Substitutions in a minibinder against an Arthrobacter DUF4913 protein

The target was a DUF4913 domain-containing protein from an unclassified Arthrobacter.

Target sequence: MFGSAEEFLQEQLLPTYVRDVDDRSAKWCMEWYFHPEAVSRVEALWRAWEHLRLDGATGISVWWRDHADHHMRILLDPQGPFYNCDRSGHRDPEHLEPKKAPEGWFPDVRSCVRAN

Starting binder sequence: SGAEEAAFERFEAEVMRELVRLIHRRAREHRAATGEAAENARPILAVMDDDIFDEMERINLRLYREYLERKAAQ

Structure prediction before any mutation:
Amino acid sequence: MFGSAEEFLQEQLLPTYVRDVDDRSAKWCMEWYFHPEAVSRVEALWRAWEHLRLDGATGISVWWRDHADHHMRILLDPQGPFYNCDRSGHRDPEHLEPKKAPEGWFPDVRSCVRAN
Amino acid sequence: SGAEEAAFERFEAEVMRELVRLIHRRAREHRAATGEAAENARPILAVMDDDIFDEMERINLRLYREYLERKAAQ
């Protein structure tokens, strides 16, 4: 039905949600494509739509209940991925910063050599 | 066929229109019940509850049965 996550977002997803967003209970970034989490979740929504819509009996209602509601609650959360964006546009969020694990704690399974 | 695909796509569009209408109706009712001004966007998330999802399922199934009846009449 749709050829990309962006087409799906523009033609189907956002026409429902954009009119009901306010700054106190929901937040959206117009440049969502600069947010890897948003891209991944919109892709997941689009792929679920393309599969579920083929079940004519309940596919679309299941998509709303199990996929759209789930991901959009996370995306629109004022403390969610768009928390640092405002009317001026996109601003990169701060990434979670890890420390490197001690050596040997997480061996790379691809580089394992034959055991003696 | 192309005609069968087009008929199914019209059914999908009809389901989406009716579900979007349902969401917006519930949002208006929620604003009226809470006293929020109309220009303040009502959080769509506040109306996404078990009751609306049950109604969505009923609408989807009703429209699907109507689609199957039209298809059977061809």

All structures and binding outcomes described here were computed predictions, and none was measured experimentally.

Predicted affinity after N60Q, in the binder's third helix, stood above that of the starting design. Asn60 had hydrogen-bonded to the backbone of target Gly56, Ala57, Ile60 and Ser61, and to the Ser61 side chain. Gln60 exchanged the Ala57 bond for one to Asp55, kept the others, and packed along target Gly56, Ala57, Thr58 and Ile60. The extra methylene probably let the amide settle more closely against this stretch of exposed backbone. The variant became the current lead.

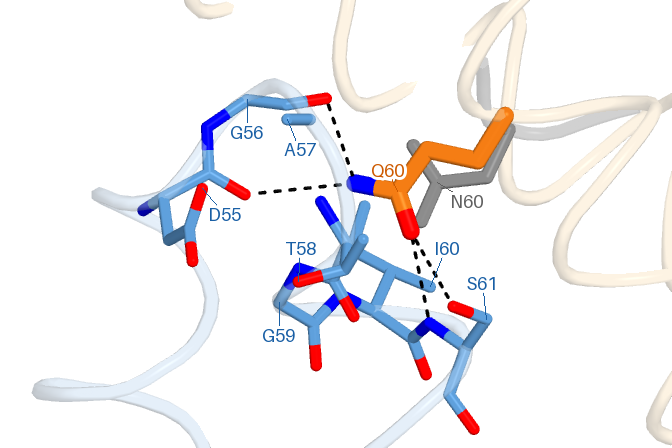
N60Q beside target Asp55 to Ser61, with the old side chain in gray, the new one in orange and target residues in blue. Dashes in these pictures mark polar contacts in a single prediction; a bond that most other predictions lack is treated as absent in the text.

When L61Q was made at the next position, modelled binding went down. Leu61 had rested on target Ala57, whereas Gln61 only grazed Ala57 and Thr58. An alanine methyl group offers an amide no hydrogen bond, so a small hydrophobic contact was probably given up for little return. Leu61 was retained.

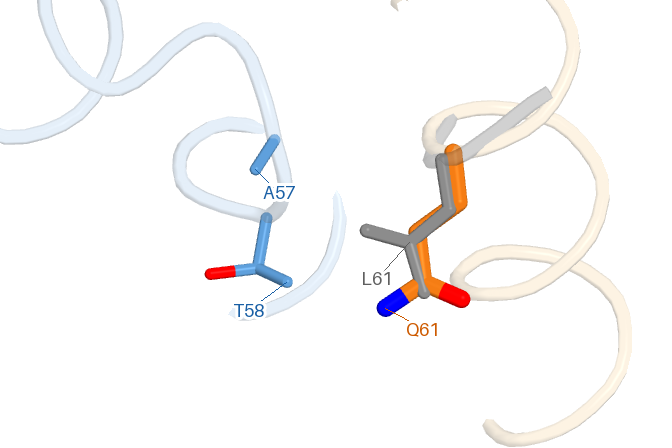
L61Q with target Ala57 and Thr58.

Introducing N40T, in the loop before the binder's second helix, lowered predicted binding. Asn40 had made no persistent contact with the target, and the variant could not be docked with confidence. The contacts therefore offered no explanation, and the current lead was unchanged.

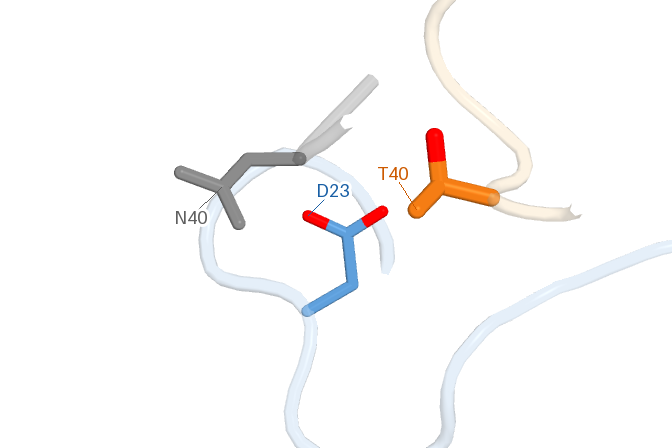
N40T near target Asp23, with the variant superimposed on the earlier design's pose.

Compared with the current lead, E12Q/A13R/E39L/N40T was predicted to bind more strongly. In the first helix, binder Glu12 had formed a salt bridge with target Arg53. Gln12 instead hydrogen-bonded to both the side chain and backbone of Arg53 and packed against target Met1, Arg53 and Ile60. Binder Arg13 also reached Met1, which Ala13 had not. In the loop, previously without stable contacts at either position, Leu39 and Thr40 brushed the region around target Val18 and Asp20. Binder Ile23 and His24 also engaged target Thr16.

Removing Glu39 may have eased repulsion from that acidic target loop, but no single substitution could be credited. N40T had been unfavorable alone, so it was either offset here or behaved differently among new neighbors. All four were carried forward.

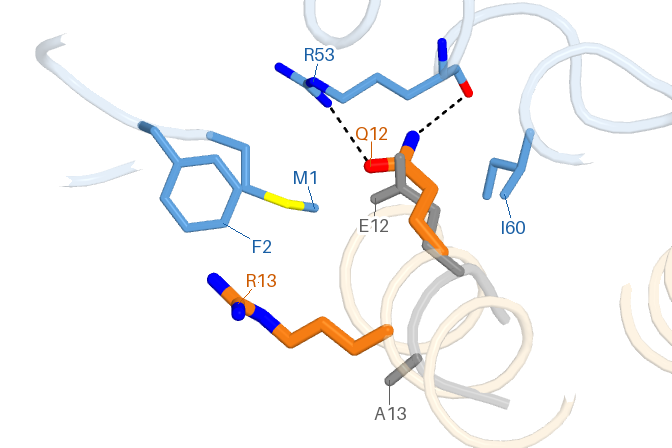
E12Q and A13R with target Met1, Phe2, Arg53 and Ile60.

Computed affinity after L45V, in the second helix, fell far below that of the current lead. Leu45 had packed against target Arg73 and Leu76 while its backbone hydrogen-bonded to Arg73. Valine preserved the Arg73 interactions but no longer reached Leu76, and the first helix lost contacts with target Trp49 and Thr16. The shorter, beta-branched side chain probably fitted this site poorly, and it was not kept.

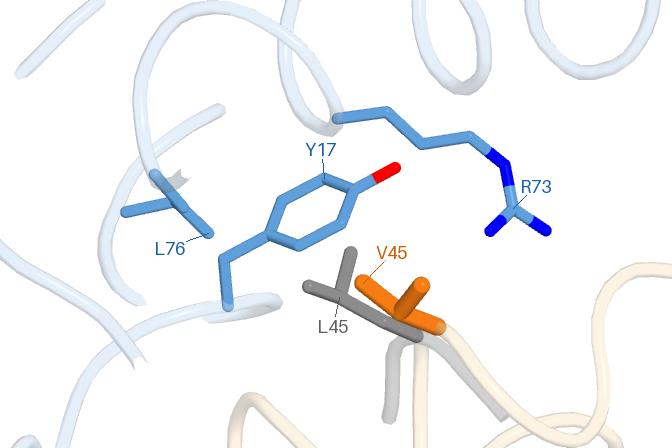
L45V with target Tyr17, Arg73 and Leu76.

With F53R in the third helix, predicted binding dropped sharply. Binder Phe53 had lain against target Trp64, Arg65 and Asp69, and the arginine variant yielded no reliable model of the complex. Although arginine might in principle pair with Asp69, it would remove an aromatic surface from Trp64 and bring a positive charge close to Arg65. Either effect could have contributed. Phe53 stayed.

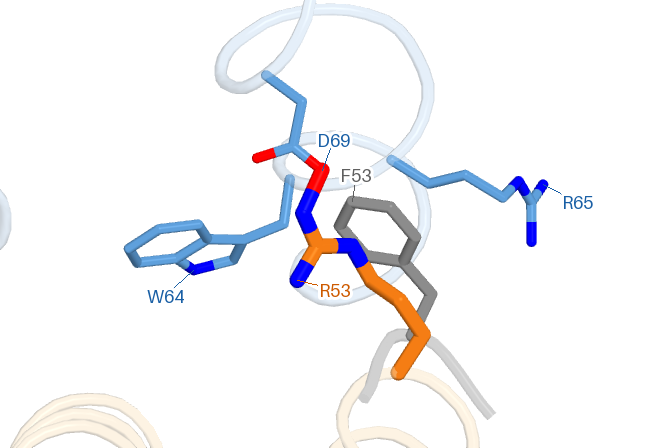
F53R with target Trp64, Arg65 and Asp69.

Introducing P43I, in the second helix, greatly raised predicted binding. Neither proline nor isoleucine was in lasting contact with the target, but the backbones of nearby binder Ala41 and Arg42 gained hydrogen bonds to target Asp20. Proline lacks an amide hydrogen and restricts backbone geometry, so replacing it may have allowed the start of the helix to turn toward the aspartate. The benefit appeared to be indirect, and this variant became the current lead.

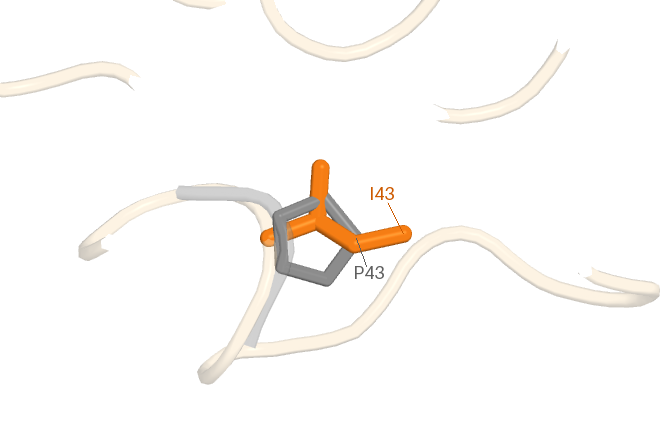
P43I, with no target residue close enough to be drawn.

Against the current lead, L45Y was much weaker in the model. Tyr45 kept the packing and backbone bond to target Arg73 but, like valine, lost Leu76. Binder Ile23 and His24 also stopped packing on target Thr16. Since a smaller and a larger side chain had both given up the Leu76 contact, the site seemed to depend on the particular shape of leucine, which was retained.

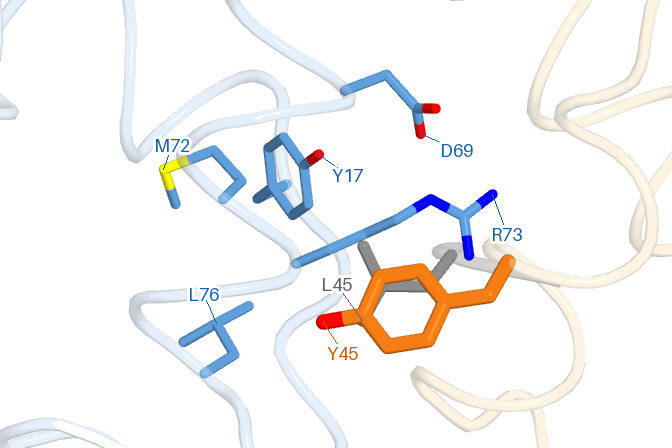
L45Y with target Tyr17, Asp69, Met72, Arg73 and Leu76.

Predicted affinity after M48E, in the loop between the second and third helices, stood far below that of the current lead. Binder Met48 had packed against target Trp64 and Asp69, with a backbone hydrogen bond to Arg73. Glu48 held none of these contacts. A carboxylate is costly to bury against a tryptophan and would be repelled by Asp69, which plausibly accounted for the loss. The substitution was discarded.

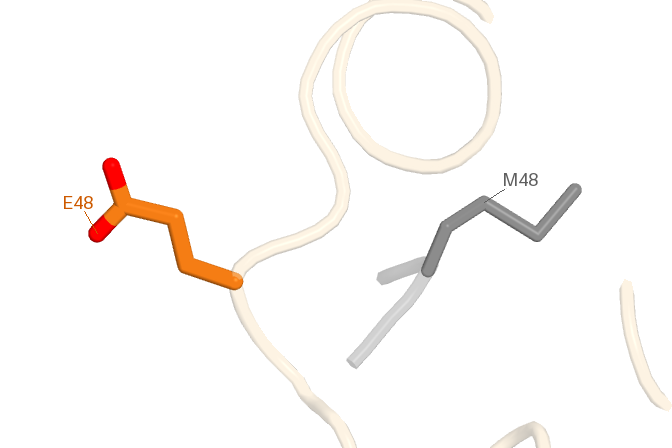
M48E, with the old binder superimposed on the new pose and no target residue close enough to be drawn.

When A41I was made at the start of the second helix, modelled binding went up. Ala41 had interacted through its backbone, hydrogen-bonding to target Val18 and Asp20. Ile41 gave up those bonds and packed against target Tyr17, Arg19 and Ala26. The backbone of binder Leu39 took over the bonding to Asp20, and binder His24 packed on Val18. The larger side chain apparently filled a nonpolar recess while the polar link shifted along the chain. Ile41 was carried forward.

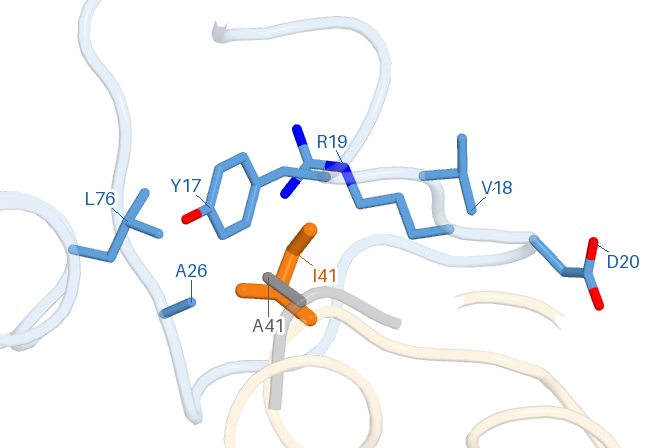
A41I with target Tyr17 to Asp20, Ala26 and Leu76.

Introducing L39F in the preceding loop greatly lowered predicted binding. Phe39 packed on target Val18, but the backbone hydrogen bonds that Leu39 had made with Asp20 disappeared. Binder His24 lost Val18, and Ile41 lost target Tyr17. The ring probably displaced the loop, gaining a contact at the expense of a better arrangement around it. Leu39 remained in place.

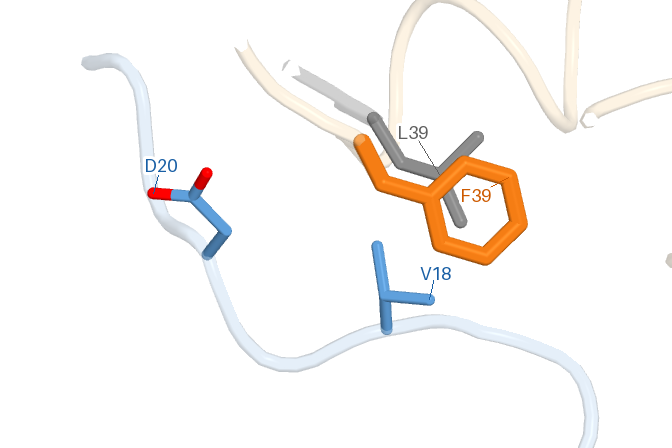
L39F with target Val18 and Asp20.

Relative to the current lead, F53I was predicted to be far weaker. Where Phe53 had spanned target Trp64, Arg65 and Asp69, isoleucine touched only Arg65, and binder Leu19 also lost Trp64. Together with the arginine result, this suggested that the site needed the reach and flat face of a ring, and that hydrophobicity alone was insufficient. Phenylalanine was again kept.

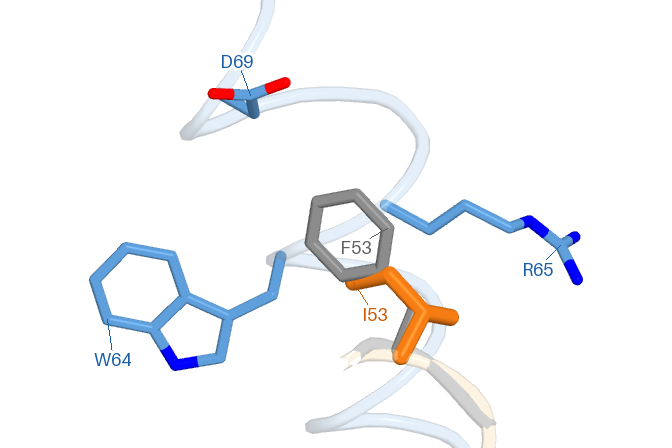
F53I with target Trp64, Arg65 and Asp69.

Computed affinity after I41S lay below that of the current lead. Serine restored alanine's backbone bonds to target Val18 and Asp20 and added a side-chain bond to the Val18 backbone. However, the packing on Tyr17, Arg19 and Ala26 was lost, as were the bonds from binder Leu39 to Asp20. As with alanine, hydrogen bonding from a small residue seemed to be worth less than filling the recess. Ile41 was retained.

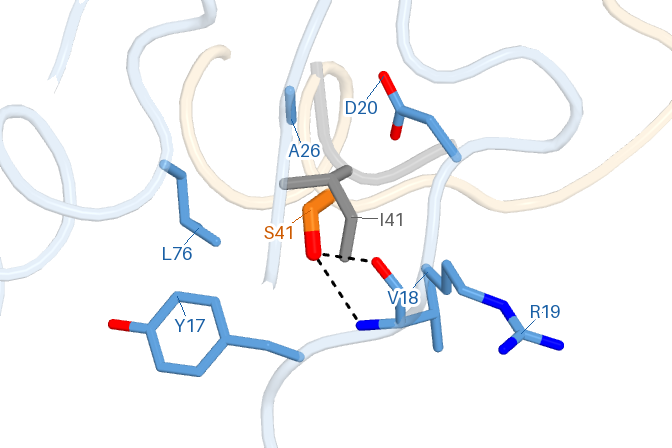
I41S with target Tyr17 to Asp20, Ala26 and Leu76.

With E9Y in the first helix, predicted binding went down. Glu9 and Tyr9 both packed against target Met1, so the ring found no new partner. Farther away, binder His24 lost target Val18 and Leu39 lost its bonds to Asp20. The local contacts did not explain the decline, and the substitution was not adopted.

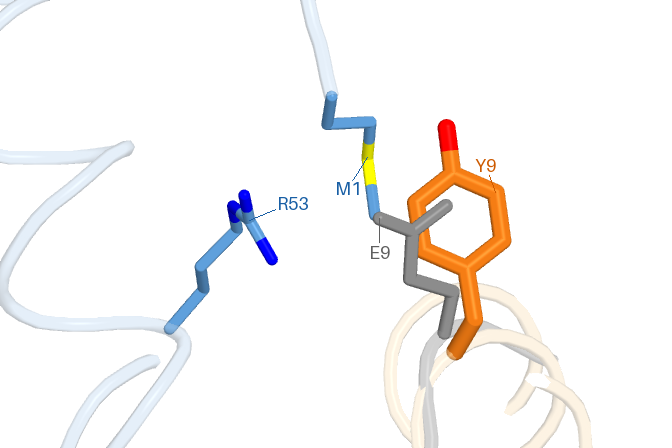
E9Y with target Met1 and Arg53.

Introducing M56L, in the third helix, lowered modelled binding substantially. Both side chains packed on target Trp64, but the variant lost contacts elsewhere, including those of binder Gln12 with target Met1 and binder His24 with target Val18. Branched leucine may have sat against the indole less comfortably than flexible methionine and shifted the binder, although the contact at this position did not show that. Met56 stayed.

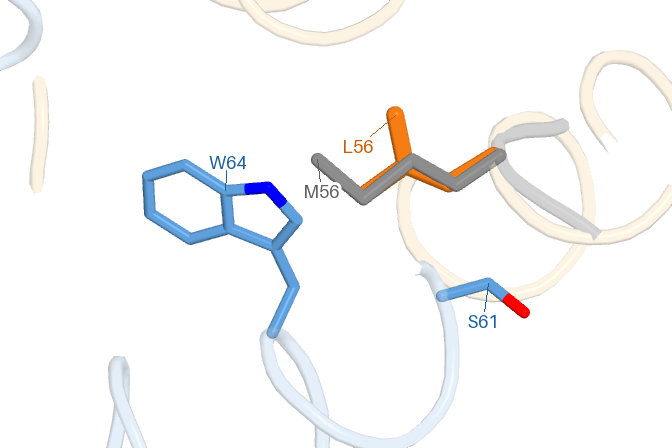
M56L with target Ser61 and Trp64.

Compared with the current lead, I41V/R42M/F53W/L61M was predicted to be much weaker. Val41 kept target Tyr17 but exchanged Arg19 and Ala26 for Val21. Met42 packed on target Ser25 as Arg42 had, Trp53 touched the same residues as Phe53, and Met61 lay on target Thr58 instead of Ala57. Binder Leu39 again lost its hydrogen bonds to target Asp20. The decline could not be assigned to any one substitution, and none was kept.

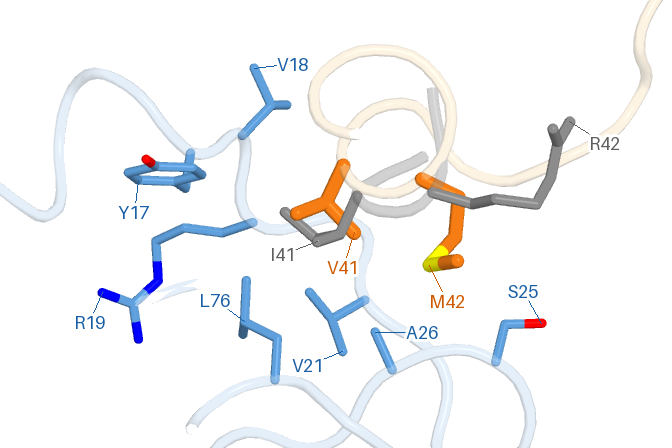
I41V and R42M with target Tyr17, Val18, Arg19, Val21, Ser25, Ala26 and Leu76.

The best design overall carried E12Q/A13R/E39L/N40T/A41I/P43I/N60Q. Its interface was modelled with confidence, and it was predicted to bind far better than the starting design.

Final binder sequence: SGAEEAAFERFQREVMRELVRLIHRRAREHRAATGEAALTIRIILAVMDDDIFDEMERIQLRLYREYLERKAAQ

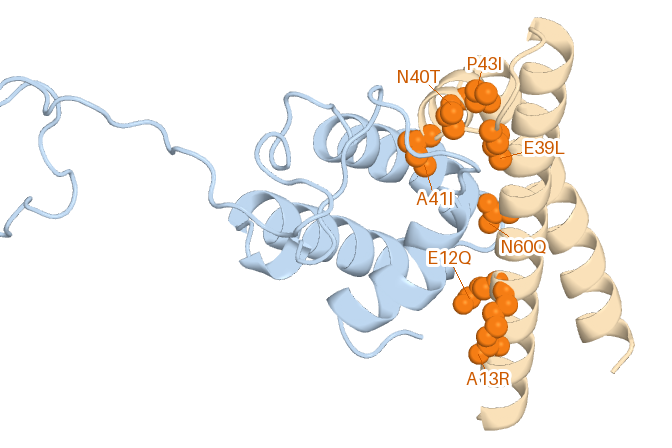
The final complex, with the target in pale blue, the binder in pale orange and side chains that differ from the start as orange spheres.

For this target, the predictions favored a close-fitting nonpolar surface around target Trp64, supplied by binder Met48, Phe53 and Met56, with Leu45 beside target Arg73 and Leu76. Near target Asp55 to Ser61, they favored a long amide at binder position 60 to bond with the backbone, and leucine at 61 to cover Ala57. Along target Tyr17 to Ala26, they favored isoleucine at binder position 41, isoleucine over proline at 43, and Leu39 with its backbone bonded to Asp20. Binder Gln12 and Arg13 contacted the region around target Met1 and Arg53, but were supported only as part of a combined change.

The predictions argued against charged residues at binder positions 48 and 53, small residues at 41, a polar amide at 61, and aromatic rings at 9, 39 and 45. Even the nonpolar exchanges L45V, F53I and M56L were strongly disfavored, suggesting that side-chain shape mattered as well as hydrophobicity.